Shaping a nanobody against a response regulator aspartate phosphatase

A lone tryptophan sits on a helix of the target, a response regulator aspartate phosphatase from Geobacillus proteiniphilus, or possibly one domain of it. The site around this ring takes in tyrosines, leucines, a short loop and a polar helical stretch bearing arginine, glutamine and glutamate.

Target sequence: MLDDRRLLGIVEHNLGHLKGMKRQYREAVQHYENSLIYKEDAPLDARLITLLSLVRVHCDAKHYRKASMAVEEGWKQLEQAPNGASEHYEYYLHFSIYRLLLSGEDELLERLLKQEAIPYFQKKKEYDDASLYAEYLADCYMRRRQYKQAAQYYQLSCTLLRTQTGV

Starting nanobody: QVQLQESGGGLVQAGGSLRLSCAASGSTSRIFAMGWYRQAPGKEREFVAGISFVGFKSYADSVKGRFTISRDNDTVYLQMNSLKPEDTAVYYCAARLFGSSSGPEDFDYWGQGTQVTVSS

Modelled complex:
């Protein structure tokens, strides 16, 4: 039968997500870490989705050192994989975004988000990610006091969330 | 527009090393990634190594551990160690721009190529 560890990996991942939605960050982290243990031998994408969730919950908890450690782990796994960037391009973008965000590289982050990542996720109809990254780009403009651009991208973020439901 | 100029090819004995360089000029701020492809006689062009504007590096399985890609501003280098006769090919530098609609491994600009010959 398919390994119970894979099913437990999925269960723990989903519990991590649920706890994160309830802002129970310590518990969310624990569940995501348990999921990664169960997913040790899982396909790369299955591990990367949980690593990404771990990055995000650490960012929400403002545990930026731990978020950076999770980013570097995902980055390392992508570099080690055959055809990592091309076959896992979605995750290459995700981890590149967080690497730039957490290191304060706002000029590079702006270029990546505006010219590559937001259009990519819109084209793939992954509107949750496109919306989140539009928000991150708006935040980037806010930090630089570019309020016109910030307003435009906060509005885009809202529009993208609405698009996910009925389009 | 982007122009790419390769250099550093040549003849080398098996087990030896070469370092290829690719200098980009023109609208280089638009470059998302640069990389190397190679084409041996009678074979299709194949990916060798790539480096993105944020420093993410990718390698073909056939060269992992032997080749190292690096970047200094608008110049990309390919350090090729432990060369084998199978590495004999014309090596092409390539650049992908931000927002390319061709896909993540489709490169927009290509150099003229530089010959690498590895004798046994």
């Amino acid at each position: 039968m398919l390994d119970d560890r894979r099913l437990l990996g999925i269960v723990e991942h989903n519990l991590g997500h649920l706890k994160g939605m309830k802002r129970q960050y310590r518990e969310a982290v624990q569940h995501y870490e348990n999921s990664l243990i169960y997913k040790e031998d899982a396909p790369l994408d299955a591990r990367l989705i949980t690593l990404l969730s771990l990055v995000r919950v650490h960012c929400d908890a403002k545990h930026y050192r731990k978020a950076s450690m999770a980013v570097e782990e995902g980055w390392k796994q992508l570099e080690q994989a055959p055809n990592g960037a091309s076959e896992h391009y979605e995750y290459y973008l995700h981890f590149s975004i967080y690497r730039l965000l957490l290191s304060g590289e706002d000029e590079l982050l702006e270029r990546l988000l505006k010219q590559e990542a937001i259009p990519y996720f819109q084209k793939k109809k992954e509107y949750d990610d496109a919306s989140l990254y539009a928000e991150y780009l708006a935040d980037c403009y806010m930090r630089r006091r570019q309020y016109k651009q910030a307003a435009q991208y906060y509005q885009l973020s809202c529009t993208l969330l609405r698009t996910q439901t009925g389009v | 527009q982007v122009q790419l100029q390769e250099s550093g090819g040549g003849l080398v004995q098996a087990g030896g090393s070469l370092r290829l360089s690719c200098a980009a000029s023109g609208s280089t701020s638009r470059i998302f990634a640069m990389g190397w492809y190679r084409q041996a006689p009678g074979k299709e062009r194949e990916f060798v190594a790539g480096i993105s504007f944020v420093g993410f590096k990718s390698y073909a399985d056939s060269v992992k551990g032997r080749f190292t890609i690096s970047r200094d501003n608008d110049t990309v280098y390919l350090q090729m160690n432990s060369l084998k006769p199978e590495d004999t090919a014309v090596y092409y530098c390539a650049a992908r721009l931000f927002g390319s609609s061709s896909g993540p491994e489709d490169f927009d600009y290509w150099g003229q190529g530089t010959q690498v010959t590895v004798s046994s």

All structures and changes in binding described here are computed predictions, not measurements. Residues are numbered sequentially along each chain, not by an antibody scheme. Each round makes one or more swaps in the running best nanobody.

Round 1 makes Phe56Leu in CDR2, where the ring lies against the target's Trp75, Leu78, Glu79, Ala85 and Tyr92. Predicted affinity decreases, and no reliable bound arrangement emerges. Leucine is hydrophobic too, but probably lacks the broad, flat surface that suits these aromatic neighbours.

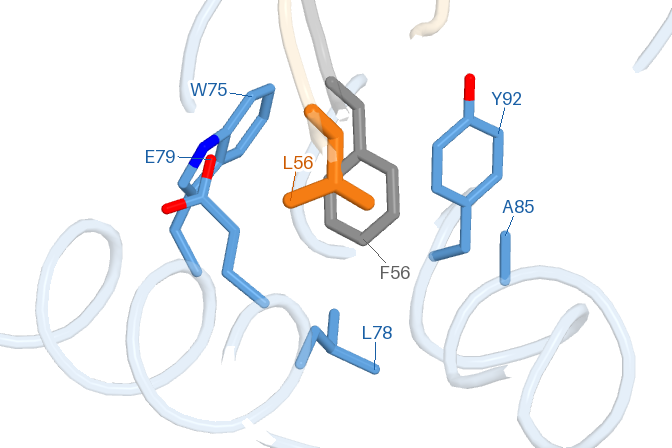
Phe56Leu, with the old side chain in gray, the new in orange, and target residues including Trp75 and Tyr92 in blue. The close-ups each come from a single predicted structure, whose polar contacts are dashed; the text counts only contacts that most of the models share.

Round 2 tries Arg96Lys in CDR3, replacing an arginine that forms a salt bridge with target Glu116. The swap is predicted to be harmful, and the nanobody's placement becomes uncertain. Since lysine keeps the charge, arginine's reach or its forked hydrogen-bonding group may be what matters.

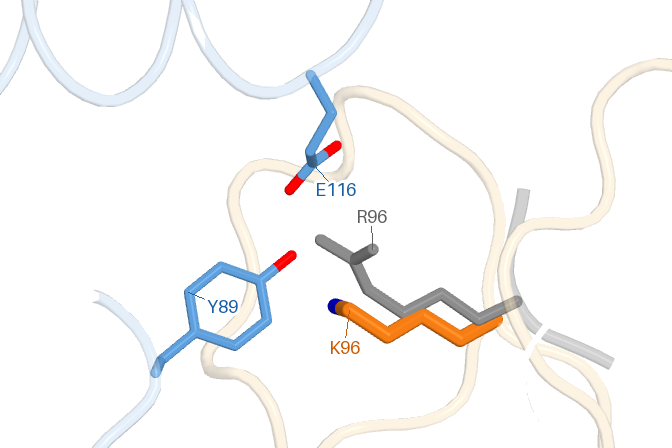
Arg96Lys beside target Tyr89 and Glu116.

In round 3, Val54Ile enlarges a CDR2 residue that touches the target's Trp75 and Leu100. Predicted affinity increases, and the swap is kept. Isoleucine retains both contacts and also reaches target Ser96, so its extra carbon probably fills spare room between the helices.

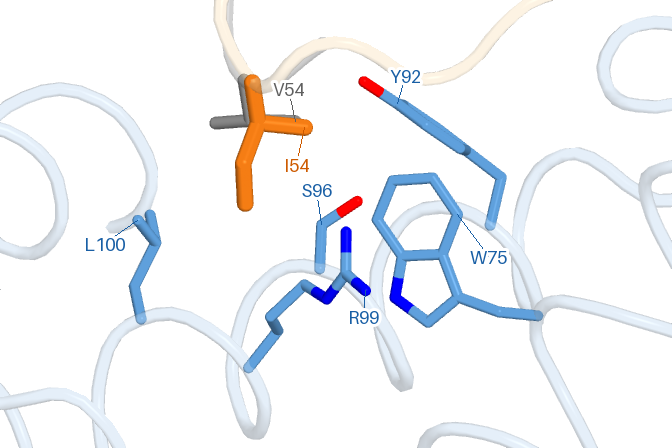
Val54Ile among target Trp75, Ser96 and Leu100.

Pro104Leu, in round 4, replaces a CDR3 proline resting on target Tyr89. It is predicted to be helpful and joins Ile54 in the running best. Leucine meets target Ala85 as well as Tyr89. The gain may come from added nonpolar contact, from releasing proline's backbone constraint, or both.

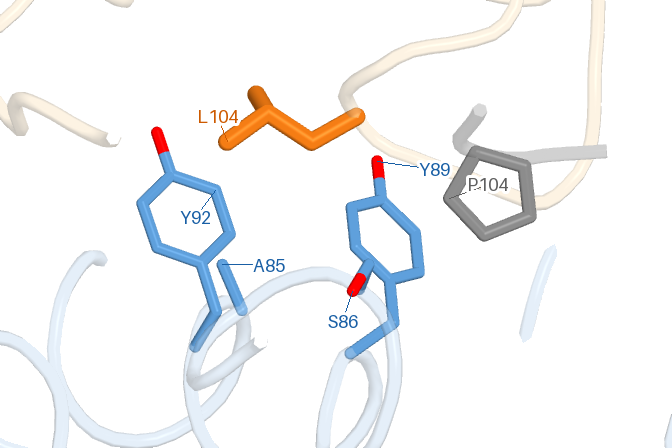
Pro104Leu with target Ala85, Tyr89 and Tyr92.

Round 5 makes Ser102Gly at a CDR3 position with no lasting target contact. Predicted affinity is essentially unchanged, and serine stays. The glycine only grazes target Tyr89, which suggests that little depends on this side chain.

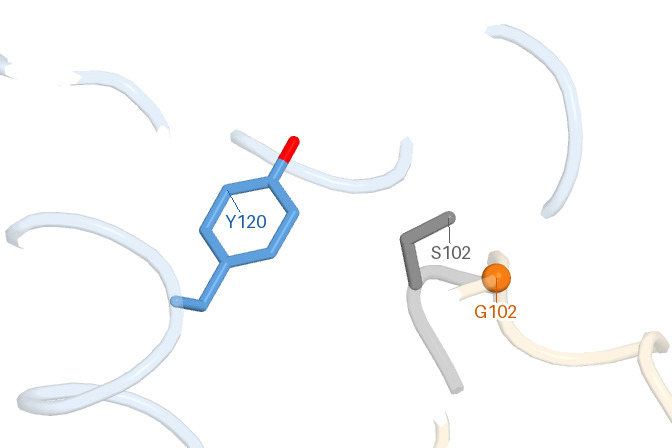
Ser102Gly near target Tyr120.

Round 6 brings Phe98Leu to CDR3, where the ring lies along the target's Arg111 and Gln115. Predicted affinity decreases sharply. Leucine still touches Gln115 but loses Arg111. An aromatic face can stack against arginine, and the loss of such an interaction is a plausible cause.

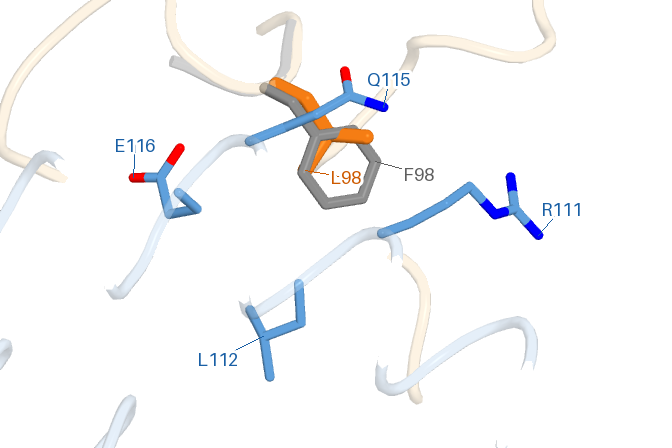
Phe98Leu with target Arg111, Leu112, Gln115 and Glu116.

Round 7 combines Phe32Leu, Phe56Gly and Gly103Tyr. In CDR1, Phe32 contacts target Tyr89, Tyr92 and Glu116; Phe56 covers the patch around target Trp75; and Gly103 in CDR3 brushes target Tyr89. The set is predicted to be very harmful, leaving no dependable model of the complex. Removing two interface rings is a likely cause, though the three swaps cannot be judged separately.

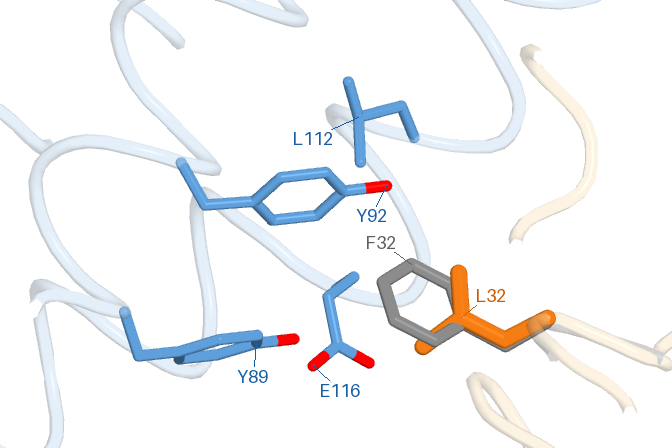
Phe32Leu, overlaid on the earlier design's pose, with target Tyr89, Tyr92 and Glu116.

Round 8 joins Ser29Val, Phe98Tyr and Gly99Ser. Ser29 in CDR1 lightly touches target Arg111, Phe98 rests on target Arg111 and Gln115, and the backbone of Gly99 hydrogen bonds to the target's Gln115 backbone and to Glu116. Predicted affinity decreases greatly, and the new contacts cannot be assigned with confidence. Crowding around the closely approaching CDR3 backbone is possible, but no single swap can be blamed.

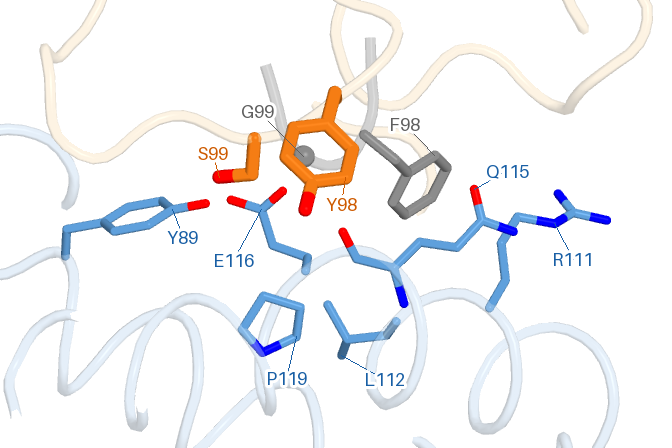
Gly99Ser and Phe98Tyr, overlaid on the earlier design's pose, near target Arg111, Gln115 and Glu116.

Round 9 makes Phe56Leu, Gly103Pro and Leu104Pro, changing the ring beside target Trp75, the glycine near target Tyr89, and the leucine on target Ala85 and Tyr89. Together they are predicted to be strongly harmful. Leu56 misses target Leu78 and Ala85, Pro103 has no steady partner, and Pro104 keeps only Tyr89. The binder's Lys57 and Asp61 pick up target Glu79 and Pro82 respectively, but its Arg96 salt bridge is lost. The result agrees with rounds 1 and 4, while the share due to Pro103 is unknown.

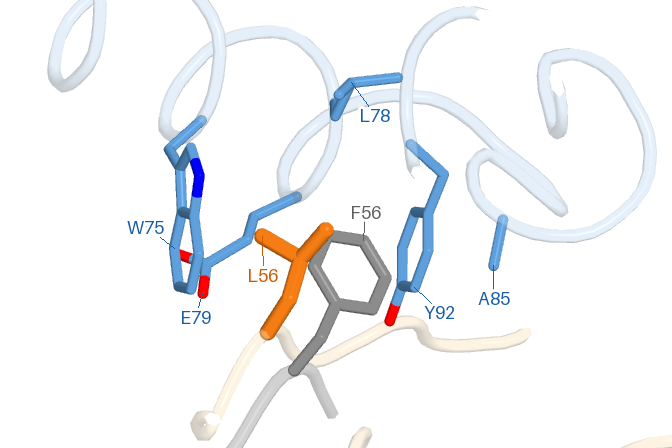
Phe56Leu with target Trp75, Leu78, Glu79, Ala85 and Tyr92.

In round 10, Ser102Pro revisits the CDR3 serine that lacks a steady partner. The swap is predicted to be harmless but no improvement, and is not kept. Proline settles against target Tyr89 and Tyr120, and binder Arg96 gains a hydrogen bond to Tyr89. Extra contacts evidently need not raise predicted affinity.

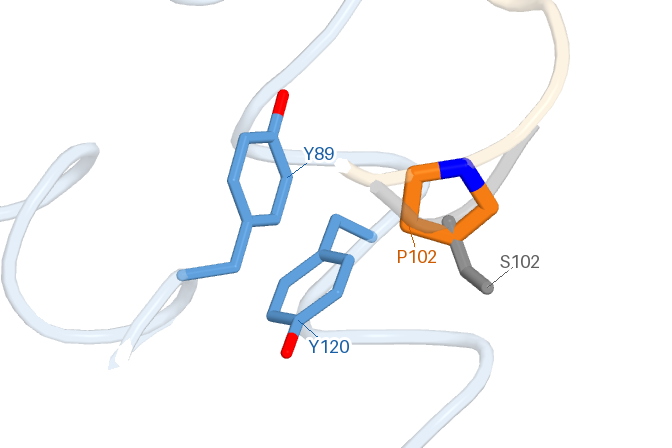
Ser102Pro with target Tyr89 and Tyr120.

Round 11 tests Phe98Met at the ring lying on target Arg111 and Gln115. Predicted affinity decreases. Methionine reaches both residues, and binder Arg30 adds a hydrogen bond to Gln115, but a flexible chain seems an incomplete substitute for a rigid phenyl face.

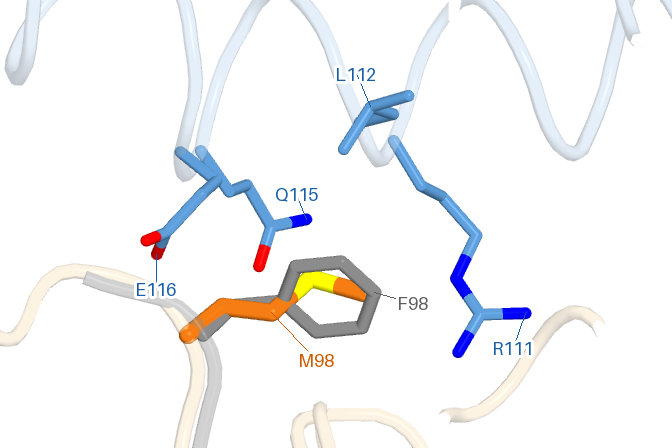
Phe98Met beside target Arg111 and Gln115.

Phe56Arg, in round 12, replaces the ring that meets target Trp75, Leu78, Glu79, Ala85 and Tyr92. Predicted affinity decreases steeply, with no trustworthy placement of the nanobody. Although Glu79 offers an opposite charge, the patch is mostly nonpolar and probably accommodates arginine poorly.

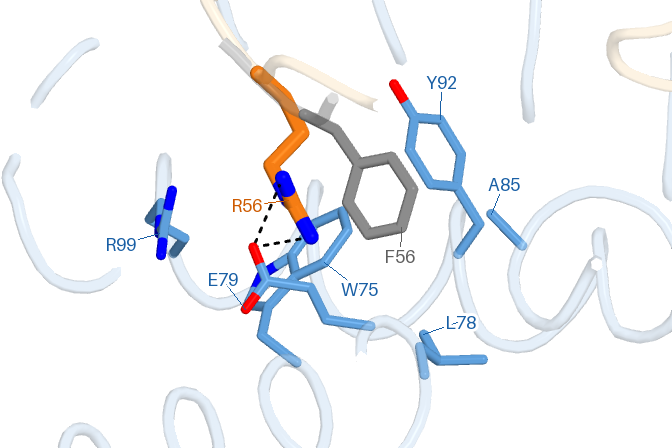
Phe56Arg among target Trp75, Glu79, Tyr92 and Arg99.

Round 13 makes Glu105Leu in CDR3, where glutamate leans on Ser86 of the target's loop. Predicted affinity holds about level, and the running best stands. Leucine only skims Ser86, while binder Arg96 gains a hydrogen bond to target Tyr89. The negative charge here appears dispensable.

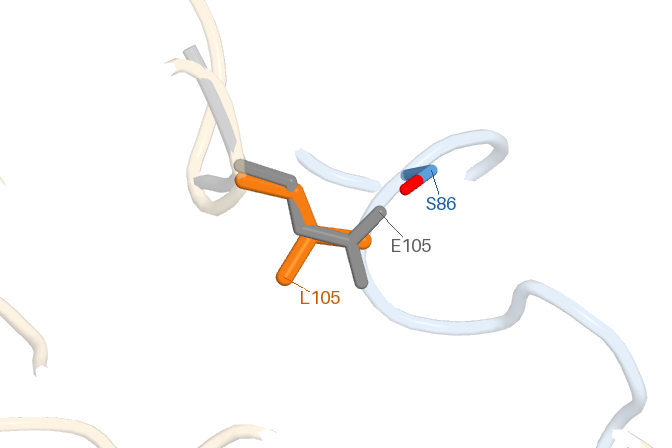
Glu105Leu next to target Ser86.

Round 14 tries Gly99Asn at the residue whose backbone bonds to target Gln115 and Glu116. This is predicted to be harmful. Both hydrogen bonds survive, and binder Glu105 gains one to target Ser86, so the contacts do not explain the loss. The loop may need a conformation that glycine adopts most easily.

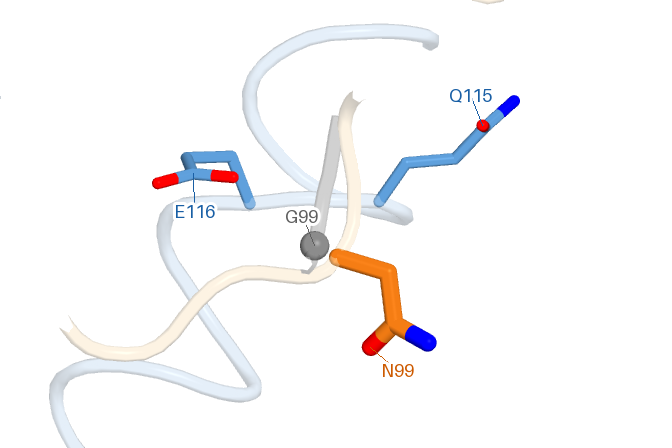
Gly99Asn with target Gln115 and Glu116.

Round 15 makes Gly99Ala, adding just a methyl group beside the same backbone bonds. Predicted affinity decreases. Alanine keeps the bond to target Glu116 but loses the one to Gln115. Taken with asparagine, this suggests that even a small side chain strains or crowds the loop.

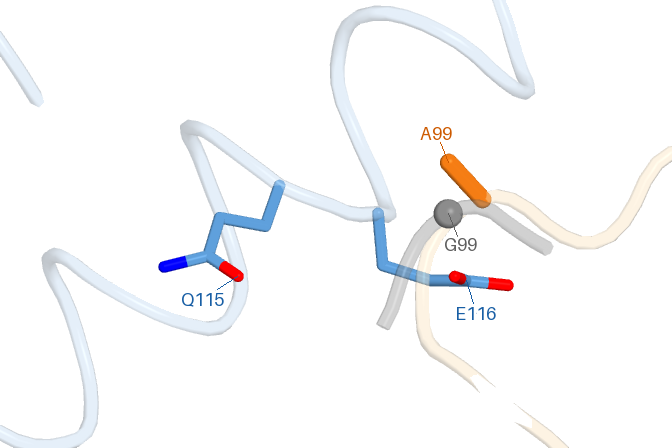
Gly99Ala with target Gln115 and Glu116.

Round 16 combines Ser101Gly, Ser102Gly and Glu105Arg in CDR3. Neither serine has a lasting target contact, and the glutamate touches target Ser86. Predicted affinity increases, and all three swaps enter the running best. Arg105 lies against target Asn83 and hydrogen bonds to its backbone, Gly102 brushes target Tyr89 and Glu116, and Gly101 remains without a steady partner. The arginine's reach is an attractive explanation, since Ser102Gly alone changes little, but the paired glycines may also help the loop settle.

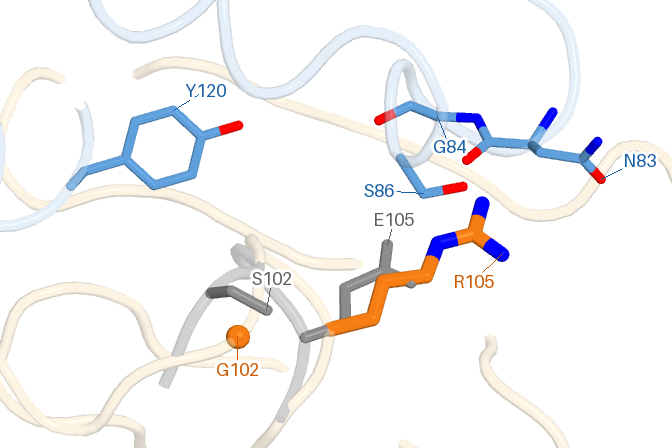
Glu105Arg and Ser102Gly with target Asn83, Gly84, Ser86 and Tyr120.

In round 17, Phe98His changes the kind of ring that meets target Arg111 and Gln115. The swap is predicted to be harmful. Histidine keeps both contacts and adds hydrogen bonds to target Arg111 and Glu116. The binder's Ile31 backbone and Phe53 also engage Arg111, though Phe53 leaves target Leu100. The new bonds may not repay the cost of stripping water from a polar ring and losing hydrophobic contact.

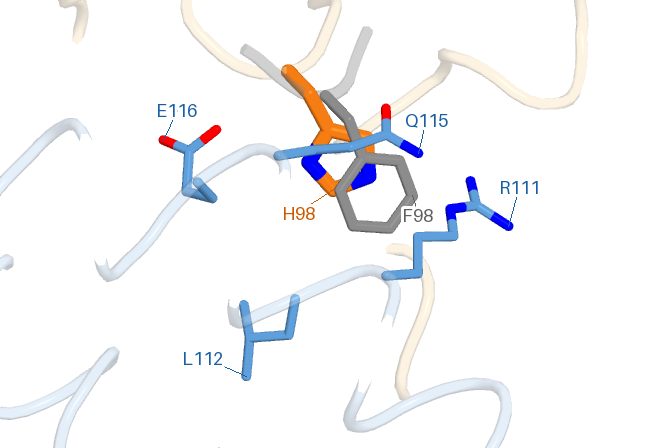
Phe98His with target Arg111, Gln115 and Glu116.

Round 18 makes Ile54Met, Phe56Val and Phe98Leu. Ile54 touches target Trp75, Ser96 and Leu100, Phe56 occupies the adjoining patch, and Phe98 meets target Arg111 and Gln115. Predicted affinity decreases greatly, and no convincing complex is found. Losing both rings probably accounts for much of this, given the single swaps at those positions, while the effect of methionine remains unresolved.

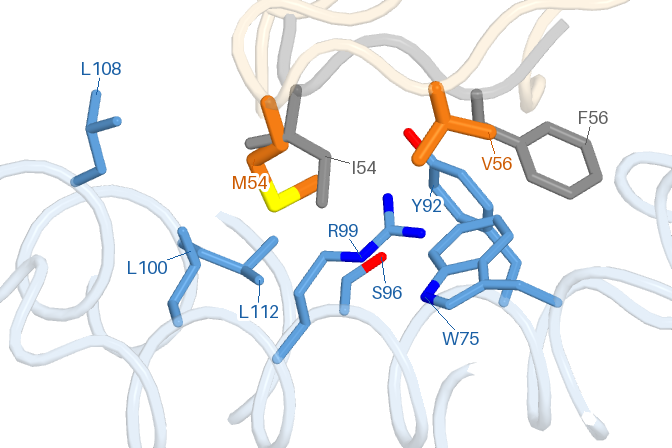
Ile54Met and Phe56Val with target Trp75, Tyr92, Ser96 and Leu100.

The best design overall comes from round 16 and carries Val54Ile, Ser101Gly, Ser102Gly, Pro104Leu and Glu105Arg. Its predicted binding is far better than that of the starting nanobody, and its interface is modelled with moderate confidence.

Final nanobody: QVQLQESGGGLVQAGGSLRLSCAASGSTSRIFAMGWYRQAPGKEREFVAGISFIGFKSYADSVKGRFTISRDNDTVYLQMNSLKPEDTAVYYCAARLFGSGGGLRDFDYWGQGTQVTVSS

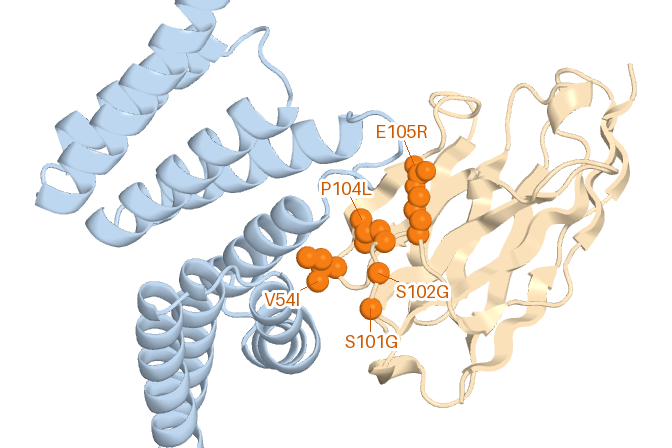
The final complex, with the target in pale blue, the binder in pale orange, and side chains that differ from the start as orange spheres.

The predictions favor a binder that covers the target's nonpolar patch with CDR2: phenylalanine at 56 against Trp75 and Tyr92, and isoleucine at 54 against Trp75, Ser96 and Leu100. Binder Phe32 on the target's tyrosines, Phe53 on its leucines and Ser52 bonded to its Tyr92 complete this surface, although none is tested alone.

Along the target's polar stretch, they favor three CDR3 features: arginine at 96 to pair with Glu116, phenylalanine at 98 to lie on Arg111 and Gln115, and glycine at 99 for backbone hydrogen bonding. Leucine at binder position 104 suits target Tyr89, and arginine at 105, reaching target Asn83, is favored in company with glycines at 101 and 102.

Binder positions 102 and 105 tolerate variety. The swaps to avoid are those that shrink or charge Phe56, trade Phe98 for an aliphatic chain or a polar ring, put lysine at 96, or add a side chain at 99. Extra hydrogen bonds elsewhere do not make up for these losses in predicted affinity.